# Reading nanobody variants against a retroviral-like aspartic protease

The target is a bacterial retroviral-like aspartic protease.

Target sequence: MSIIRIPLRFTGSKGEKIVYALFDSGATYSCLSTETANEIETPVKLYEPLRIATASESHCVVVEEAMRADFYHDDIRLSDEFMVVPGLSEEAIIGINTLQKWRIKLDFEHDKVIVNPKVAEYILKDLKEPRNKGQRKVE

Starting nanobody, numbered sequentially along its chain: EVQLVESGGGLVQPGRSLTLSCAASGFTFRGYLMGWYRQAPGKQRELVAAIEDKLETYADSVKGRFTISRDNAKNSIYLQMNSLRPEDTALYYCAAFMAEGGESYWGQGTQVTVSS

A model of the two together, with the target as the first chain:
Amino acid sequence: MSIIRIPLRFTGSKGEKIVYALFDSGATYSCLSTETANEIETPVKLYEPLRIATASESHCVVVEEAMRADFYHDDIRLSDEFMVVPGLSEEAIIGINTLQKWRIKLDFEHDKVIVNPKVAEYILKDLKEPRNKGQRKVE
Amino acid sequence: EVQLVESGGGLVQPGRSLTLSCAASGFTFRGYLMGWYRQAPGKQRELVAAIEDKLETYADSVKGRFTISRDNAKNSIYLQMNSLRPEDTALYYCAAFMAEGGESYWGQGTQVTVSS
């Protein structure tokens, strides 16, 4: 069974870092190790801690912090909330919520992570126009 | 056709140094994320080091001992391995990530054996 673990550029308010990320559709939440998270951003304390089930049977990890980060597939900027997990064995895990948010497809046969660039394009249609835009320039 | 060709592996005594080279052809690798992986018998393949433009990352087990570098004119990356340990014994692979079409490309590997 192929596992997709690839390095990705992550960015946050503290800067940028190449992070070795595991793509795991069996994980609900995307996660960063405490060490990796603090190199990219200042984590925010959750109002209510979150319990995350682990693969090691009958145990949950209690997560007290999270952060927003950008990460890049090719030149496509993606983003999500990352749970900050002390003692995480991976630098980063990209979980199903992030895969579904960005419609990321995994091709285990070819070790590919596939992102359609159009899902990252948004246009805000409700922005108010500048005061003079309603006045046509006649030439 | 994309090709990645590693060289520079061999048998070396603990505490010595070795430089691995990876020459790329079939694409211009400038601006791509490139890296070195290794796989020891019975273990999973692990990232050793990666480089994208000026950014570098290293596995904790090799920080301070290994240095990745690139030469865009030669379309090549290198791994300088200092203070080698028996635990560094593995087949070392060059890889390119996020190449055209979202594919990852891999070399054939070069064996590094650290033994007294």

Every structure and every effect on binding described here is predicted by computation, and none is measured.

## 1. L55K

Q: What happens when L55K puts a lysine into the binder's CDR2 loop?

A: The variant is far less likely to bind than the starting design, by the model. Binder L55 rests against target R9, E16 and I18, all on strands, whereas the lysine variant has no reliable placement. Two of those neighbours are charged, but their side chains also have hydrocarbon stems, which may join I18 in cradling a leucine. The start remains the working design.

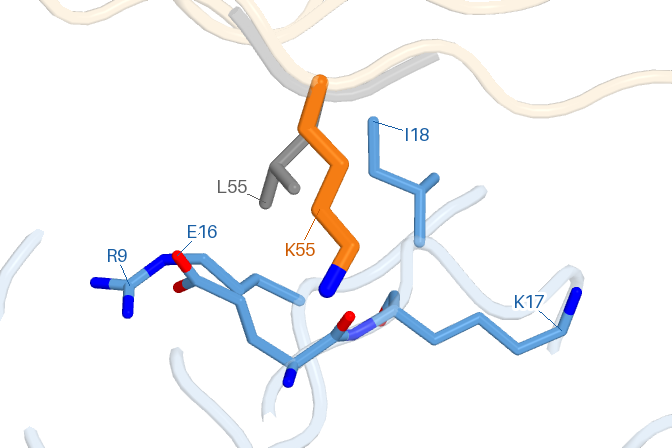
L55K is overlaid on the earlier pose, with the old side chain gray, the new one orange, and target R9, E16, K17 and I18 blue. Dashes in these pictures mark polar contacts in a single prediction; a bond that most other predictions lack is treated as absent in the text.

## 2. E52Q + E56I + S104D

Q: How does the binder fare with E52Q + E56I + S104D, spanning CDR2 and CDR3?

A: Together these mutations are predicted to impair binding severely. In the working design, binder E52 forms a salt bridge with target R9, binder E56 grazes target I18, and binder S104 hydrogen-bonds to the backbone of target D111. All three positions change charge, and no dependable complex emerges, so the loss cannot be assigned to any one. The set is dropped.

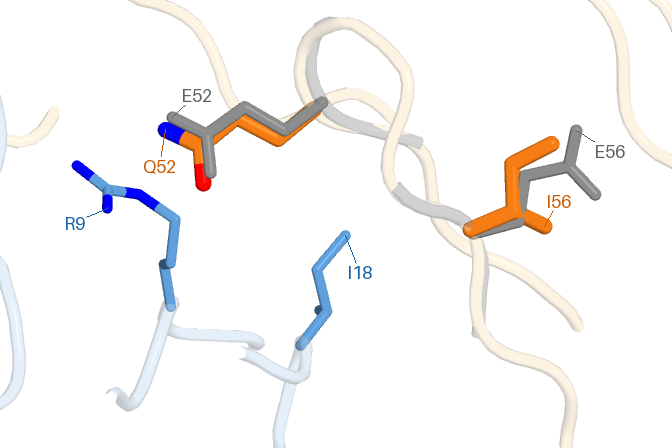
E52Q + E56I is shown on the earlier pose beside target R9 and I18.

## 3. G102Q

Q: What does G102Q do by giving a CDR3 glycine a side chain?

A: By the model, it makes binding much less likely. Binder G102 only brushes target K112 and V113, so its contacts hardly explain why the variant cannot be placed with confidence. Glycine permits backbone shapes that other residues resist, and the loop may need that freedom or lack room for glutamine. G102 stays.

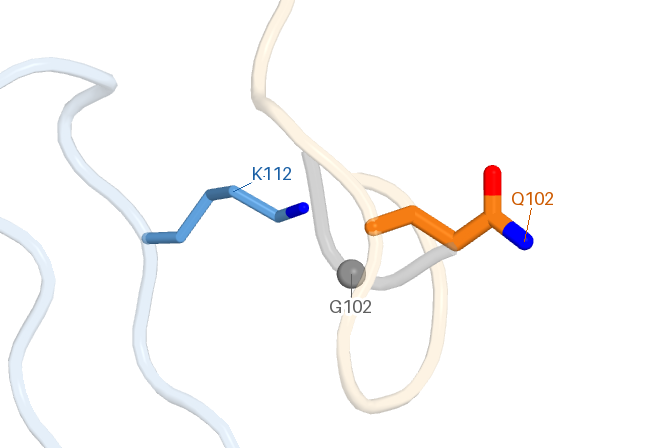
G102Q is superimposed on the earlier pose near target K112.

## 4. L55Y

Q: How does an aromatic ring, introduced by L55Y, compare with leucine?

A: It is predicted to impair binding greatly. The leucine's packing against target R9, E16 and I18 gives way to an uncertain arrangement. Tyrosine offers plenty of nonpolar surface, but it is larger, flatter and tipped with a hydroxyl, which suggests that shape matters here. The working design keeps L55.

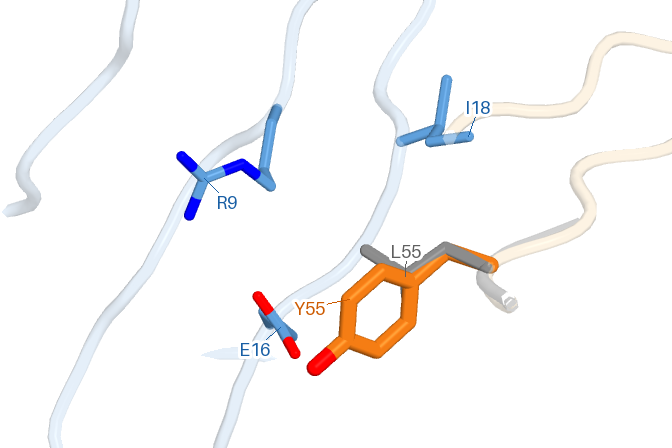
L55Y is laid over the earlier pose with target R9, E16 and I18.

## 5. L33P + I51M + G102A

Q: What follows from L33P + I51M + G102A, one mutation in each CDR?

A: This variant is much less likely to bind, by the model, and is set aside. Binder L33 lies against target P7 and L8, while binder I51 skims target I18 and binder G102 skims target K112 and V113. The variant yields no trustworthy structure for comparison. Proline could distort the backbone at position 33, and alanine could restrict CDR3, but neither effect is isolated.

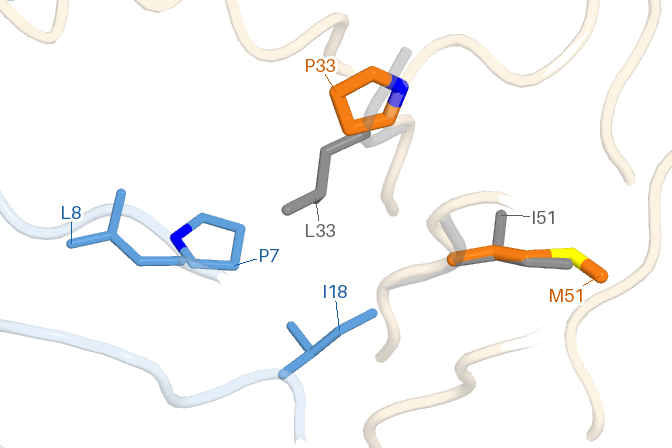
L33P + I51M appears on the earlier pose with target P7, L8 and I18.

## 6. L55N

Q: What is the effect of L55N, which brings in a polar side chain of roughly leucine's size?

A: Binding is predicted to be heavily impaired, so L55 stays. Asparagine branches as leucine does, yet the variant finds no convincing position on the target. The likely lesson is that the patch formed by target R9, E16 and I18 needs a nonpolar partner as well as a suitable outline.

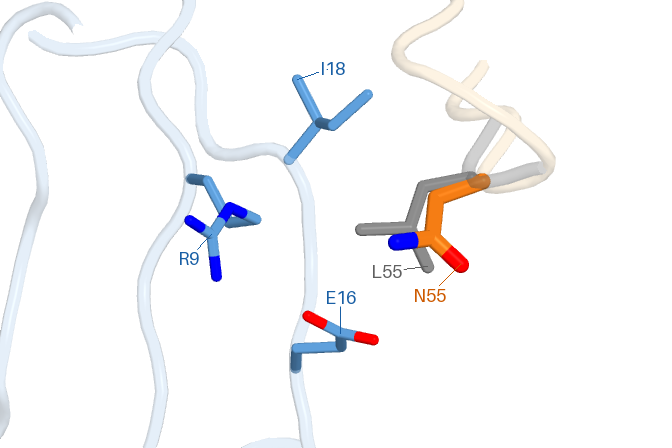
L55N is overlaid on the earlier pose among target R9, E16 and I18.

## 7. L55R

Q: And what of L55R, with arginine's long, positive side chain?

A: The model again makes the variant far less likely to bind. Arginine could in principle pair with target E16, but it would also sit near the positive target R9, and no reliable complex supports such a pairing. As with the other replacements, losing leucine's compact, greasy fit is the simplest explanation. The working design is unchanged.

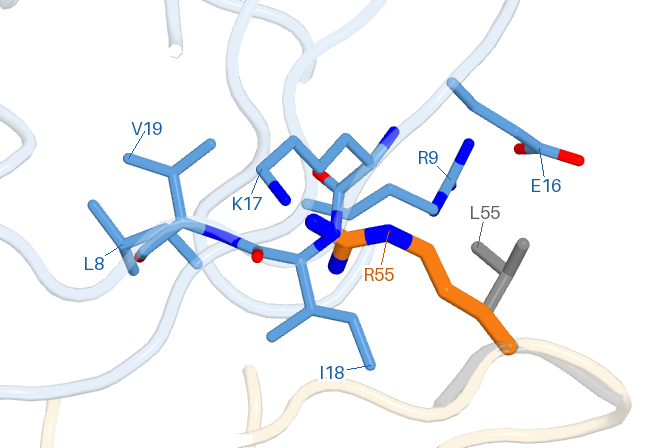
L55R is drawn on the earlier pose with target residues including R9, E16 and I18.

## 8. M98G

Q: What happens when M98G removes a side chain from CDR3?

A: The mutation is predicted to improve binding. Binder M98 makes only glancing contact with target H73 and D74, and G98 still grazes D74, so little is given up. Further along the loop, the backbone of binder G101 gains a hydrogen bond to target D74. Glycine may let CDR3 settle differently against this part of the target. M98G enters the working design.

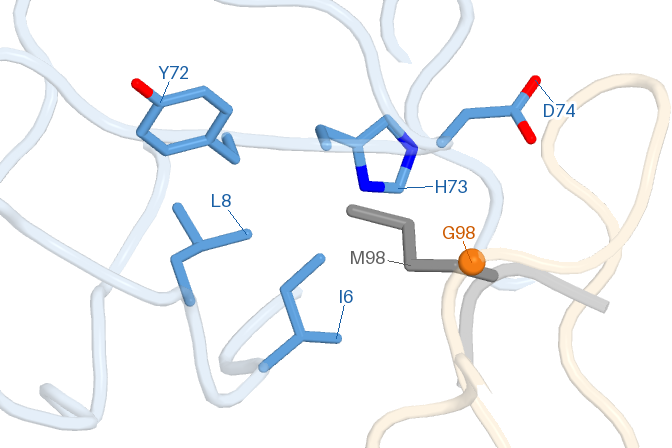
M98G is shown with target I6, L8, Y72, H73 and D74.

## 9. E52A + L55R + E56Y

Q: How does the working design respond to E52A + L55R + E56Y, all in CDR2?

A: It becomes far less likely to bind, by the model. Alanine cannot reproduce the salt bridge from binder E52 to target R9, binder L55 is taken from its patch, and a bulky ring replaces binder E56 at the edge of target I18. The resulting placement is uncertain. L55R is damaging alone in variant 7, so the cost of the other two is unknown. None is kept.

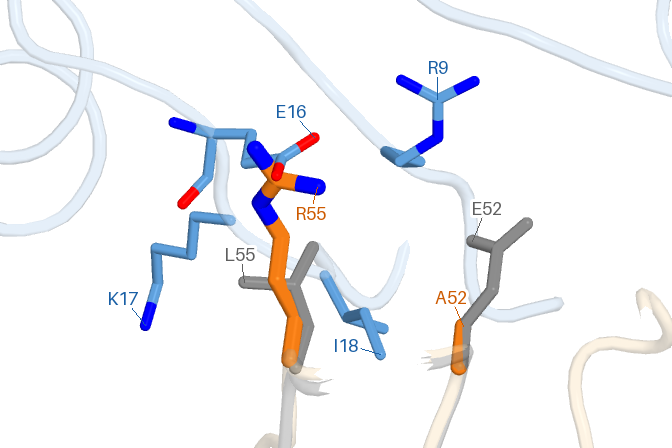
E52A + L55R is set on the earlier pose beside target R9, E16, K17 and I18.

## 10. S104D

Q: What does the CDR3 mutation S104D do by itself?

A: Here it is predicted to impair binding sharply. Binder S104 now has just a faint contact with target D111, and the aspartate variant has no well-defined complex. Bringing two carboxylates close could be unfavorable in this arrangement of the loop, though the contacts cannot confirm that. The working design retains its serine.

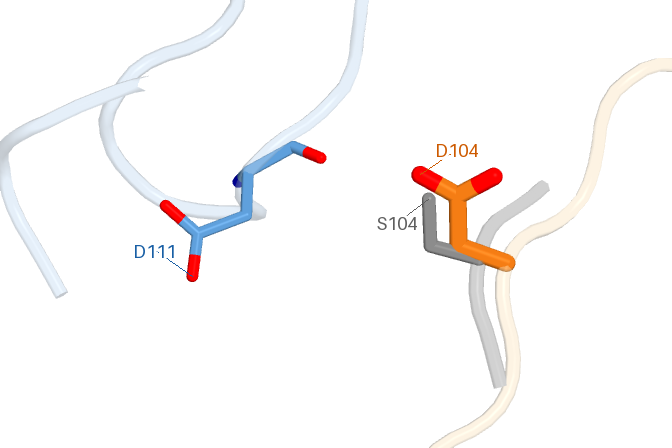
S104D is superimposed on the earlier pose next to target D111.

## 11. A99N

Q: What comes of A99N, which adds an amide to CDR3?

A: By the model, the variant is more likely to bind. Binder A99 scarcely reaches target D74, whereas N99 hydrogen-bonds to it. The bond uses the binder's backbone, so asparagine may be acting through the shape of the loop more than through its own amide. A99N joins M98G in the working design.

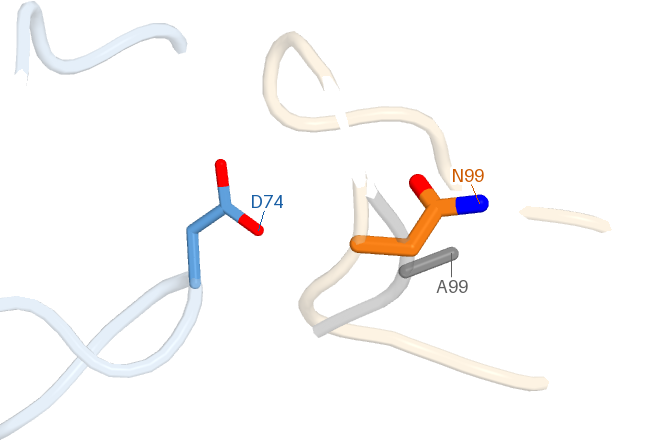
A99N is shown beside target D74.

## 12. Y32K + E52Q + S104D

Q: How does Y32K + E52Q + S104D, spread across the three CDRs, compare with the working design?

A: The combination is predicted to improve binding, and all three mutations are carried forward. In CDR1, binder Y32 has no consistent target contact, but K32 forms a salt bridge with target D74. Binder Q52 holds target R9 by a hydrogen bond in place of the earlier salt bridge and packing. Binder D104 leans on target K112, giving up serine's bond to the backbone of target D111. A backbone hydrogen bond from binder G102 to target D74 is also lost.

The new charge pair is a tempting explanation, but Y32K is never tested alone. E52Q and S104D both belong to variant 2, and S104D alone is costly in variant 10, so a mutation's effect appears to depend on the surrounding sequence.

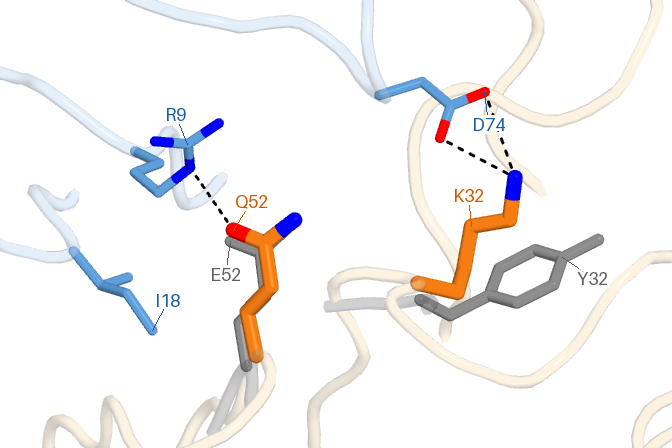
Y32K + E52Q is shown with target R9, I18 and D74.

## 13. N99A

Q: What happens if N99A now returns that CDR3 position to alanine?

A: Binding becomes more likely, by the model. In the current working design, binder N99 only brushes target D74, and A99 makes no lasting contact, so the contacts do not explain the gain. Perhaps asparagine no longer helps once binder K32 engages target D74. The working design takes the alanine.

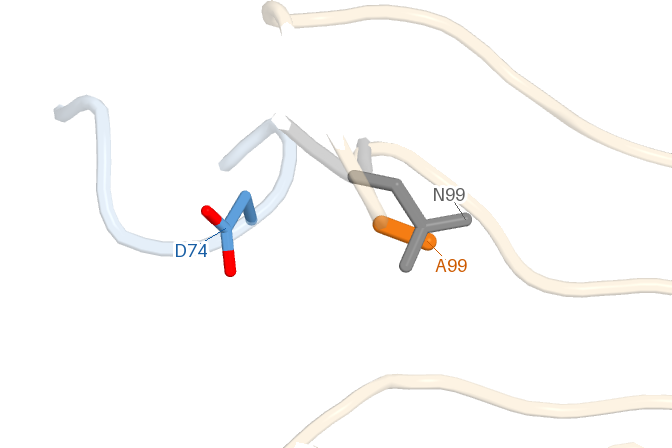
N99A is shown near target D74.

## 14. I51F

Q: What is the result of I51F, which places a phenyl ring in CDR2?

A: Predicted binding is essentially unchanged. Binder I51 and F51 both make only marginal contact with target I18, so the extra bulk seems neither to add useful packing nor to get in the way. I51 stays in the working design.

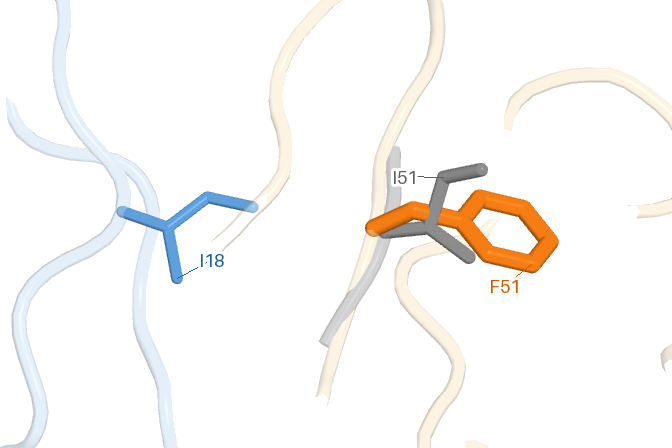
I51F is shown alongside target I18.

## 15. L33I + L55F + D104L

Q: How do the three hydrophobic replacements L33I + L55F + D104L fare?

A: They are predicted to impair binding severely and are not adopted. Binder L33 packs against target P7 and L8, and binder L55 against target R9, E16 and I18. Binder D104 now lies along target K112 and V113, hydrogen-bonding to target H73 and the V113 backbone. Leucine's side chain cannot form hydrogen bonds, and the other mutations reshape two packing residues. With no credible complex for the variant, any of the three could be responsible.

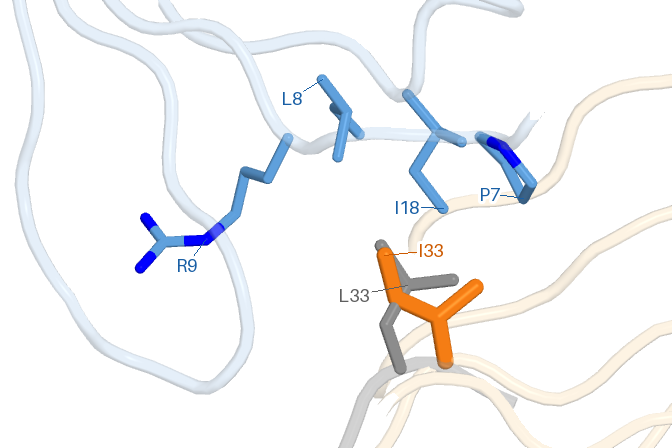
L33I is shown with target P7, L8, R9 and I18.

## What this target wants from a binder

The best design overall is variant 13, which differs from the start by Y32K + E52Q + M98G + S104D. It is far more likely to bind than the start, by the model, and its interface is predicted with confidence.

Final sequence: EVQLVESGGGLVQPGRSLTLSCAASGFTFRGKLMGWYRQAPGKQRELVAAIQDKLETYADSVKGRFTISRDNAKNSIYLQMNSLRPEDTALYYCAAFGAEGGEDYWGQGTQVTVSS

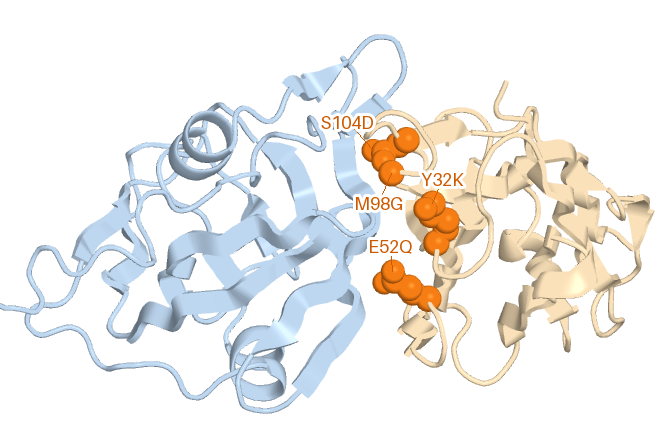
The whole final complex has the target in pale blue and the binder in pale orange, with side chains that differ from the start as orange spheres.

The predictions favor nonpolar packing across the target's strands. Binder L33, L47, A50 and F97 gather around target P7, binder Y37 and L47 meet target Y20, and binder L55 and T57 cover target I18. The evidence is firmest for leucine at position 55, while the other roles rest mainly on modelled contacts.

Around that core, they favor complementary polar side chains: positive binder K32 and R45 opposite target D74 and D111, negative binder E103 opposite target K112, and a hydrogen-bonding residue at binder position 52 for target R9. In CDR3 they prefer small residues, namely G98, A99 and G102, the last bonding backbone to backbone with target V115. Binder D104 suits target H73 and V113 in this setting.

They argue against charged, polar or aromatic replacements for binder L55, against a long side chain at binder position 102, and against assuming that a mutation at position 99 or 104 behaves alike in every background.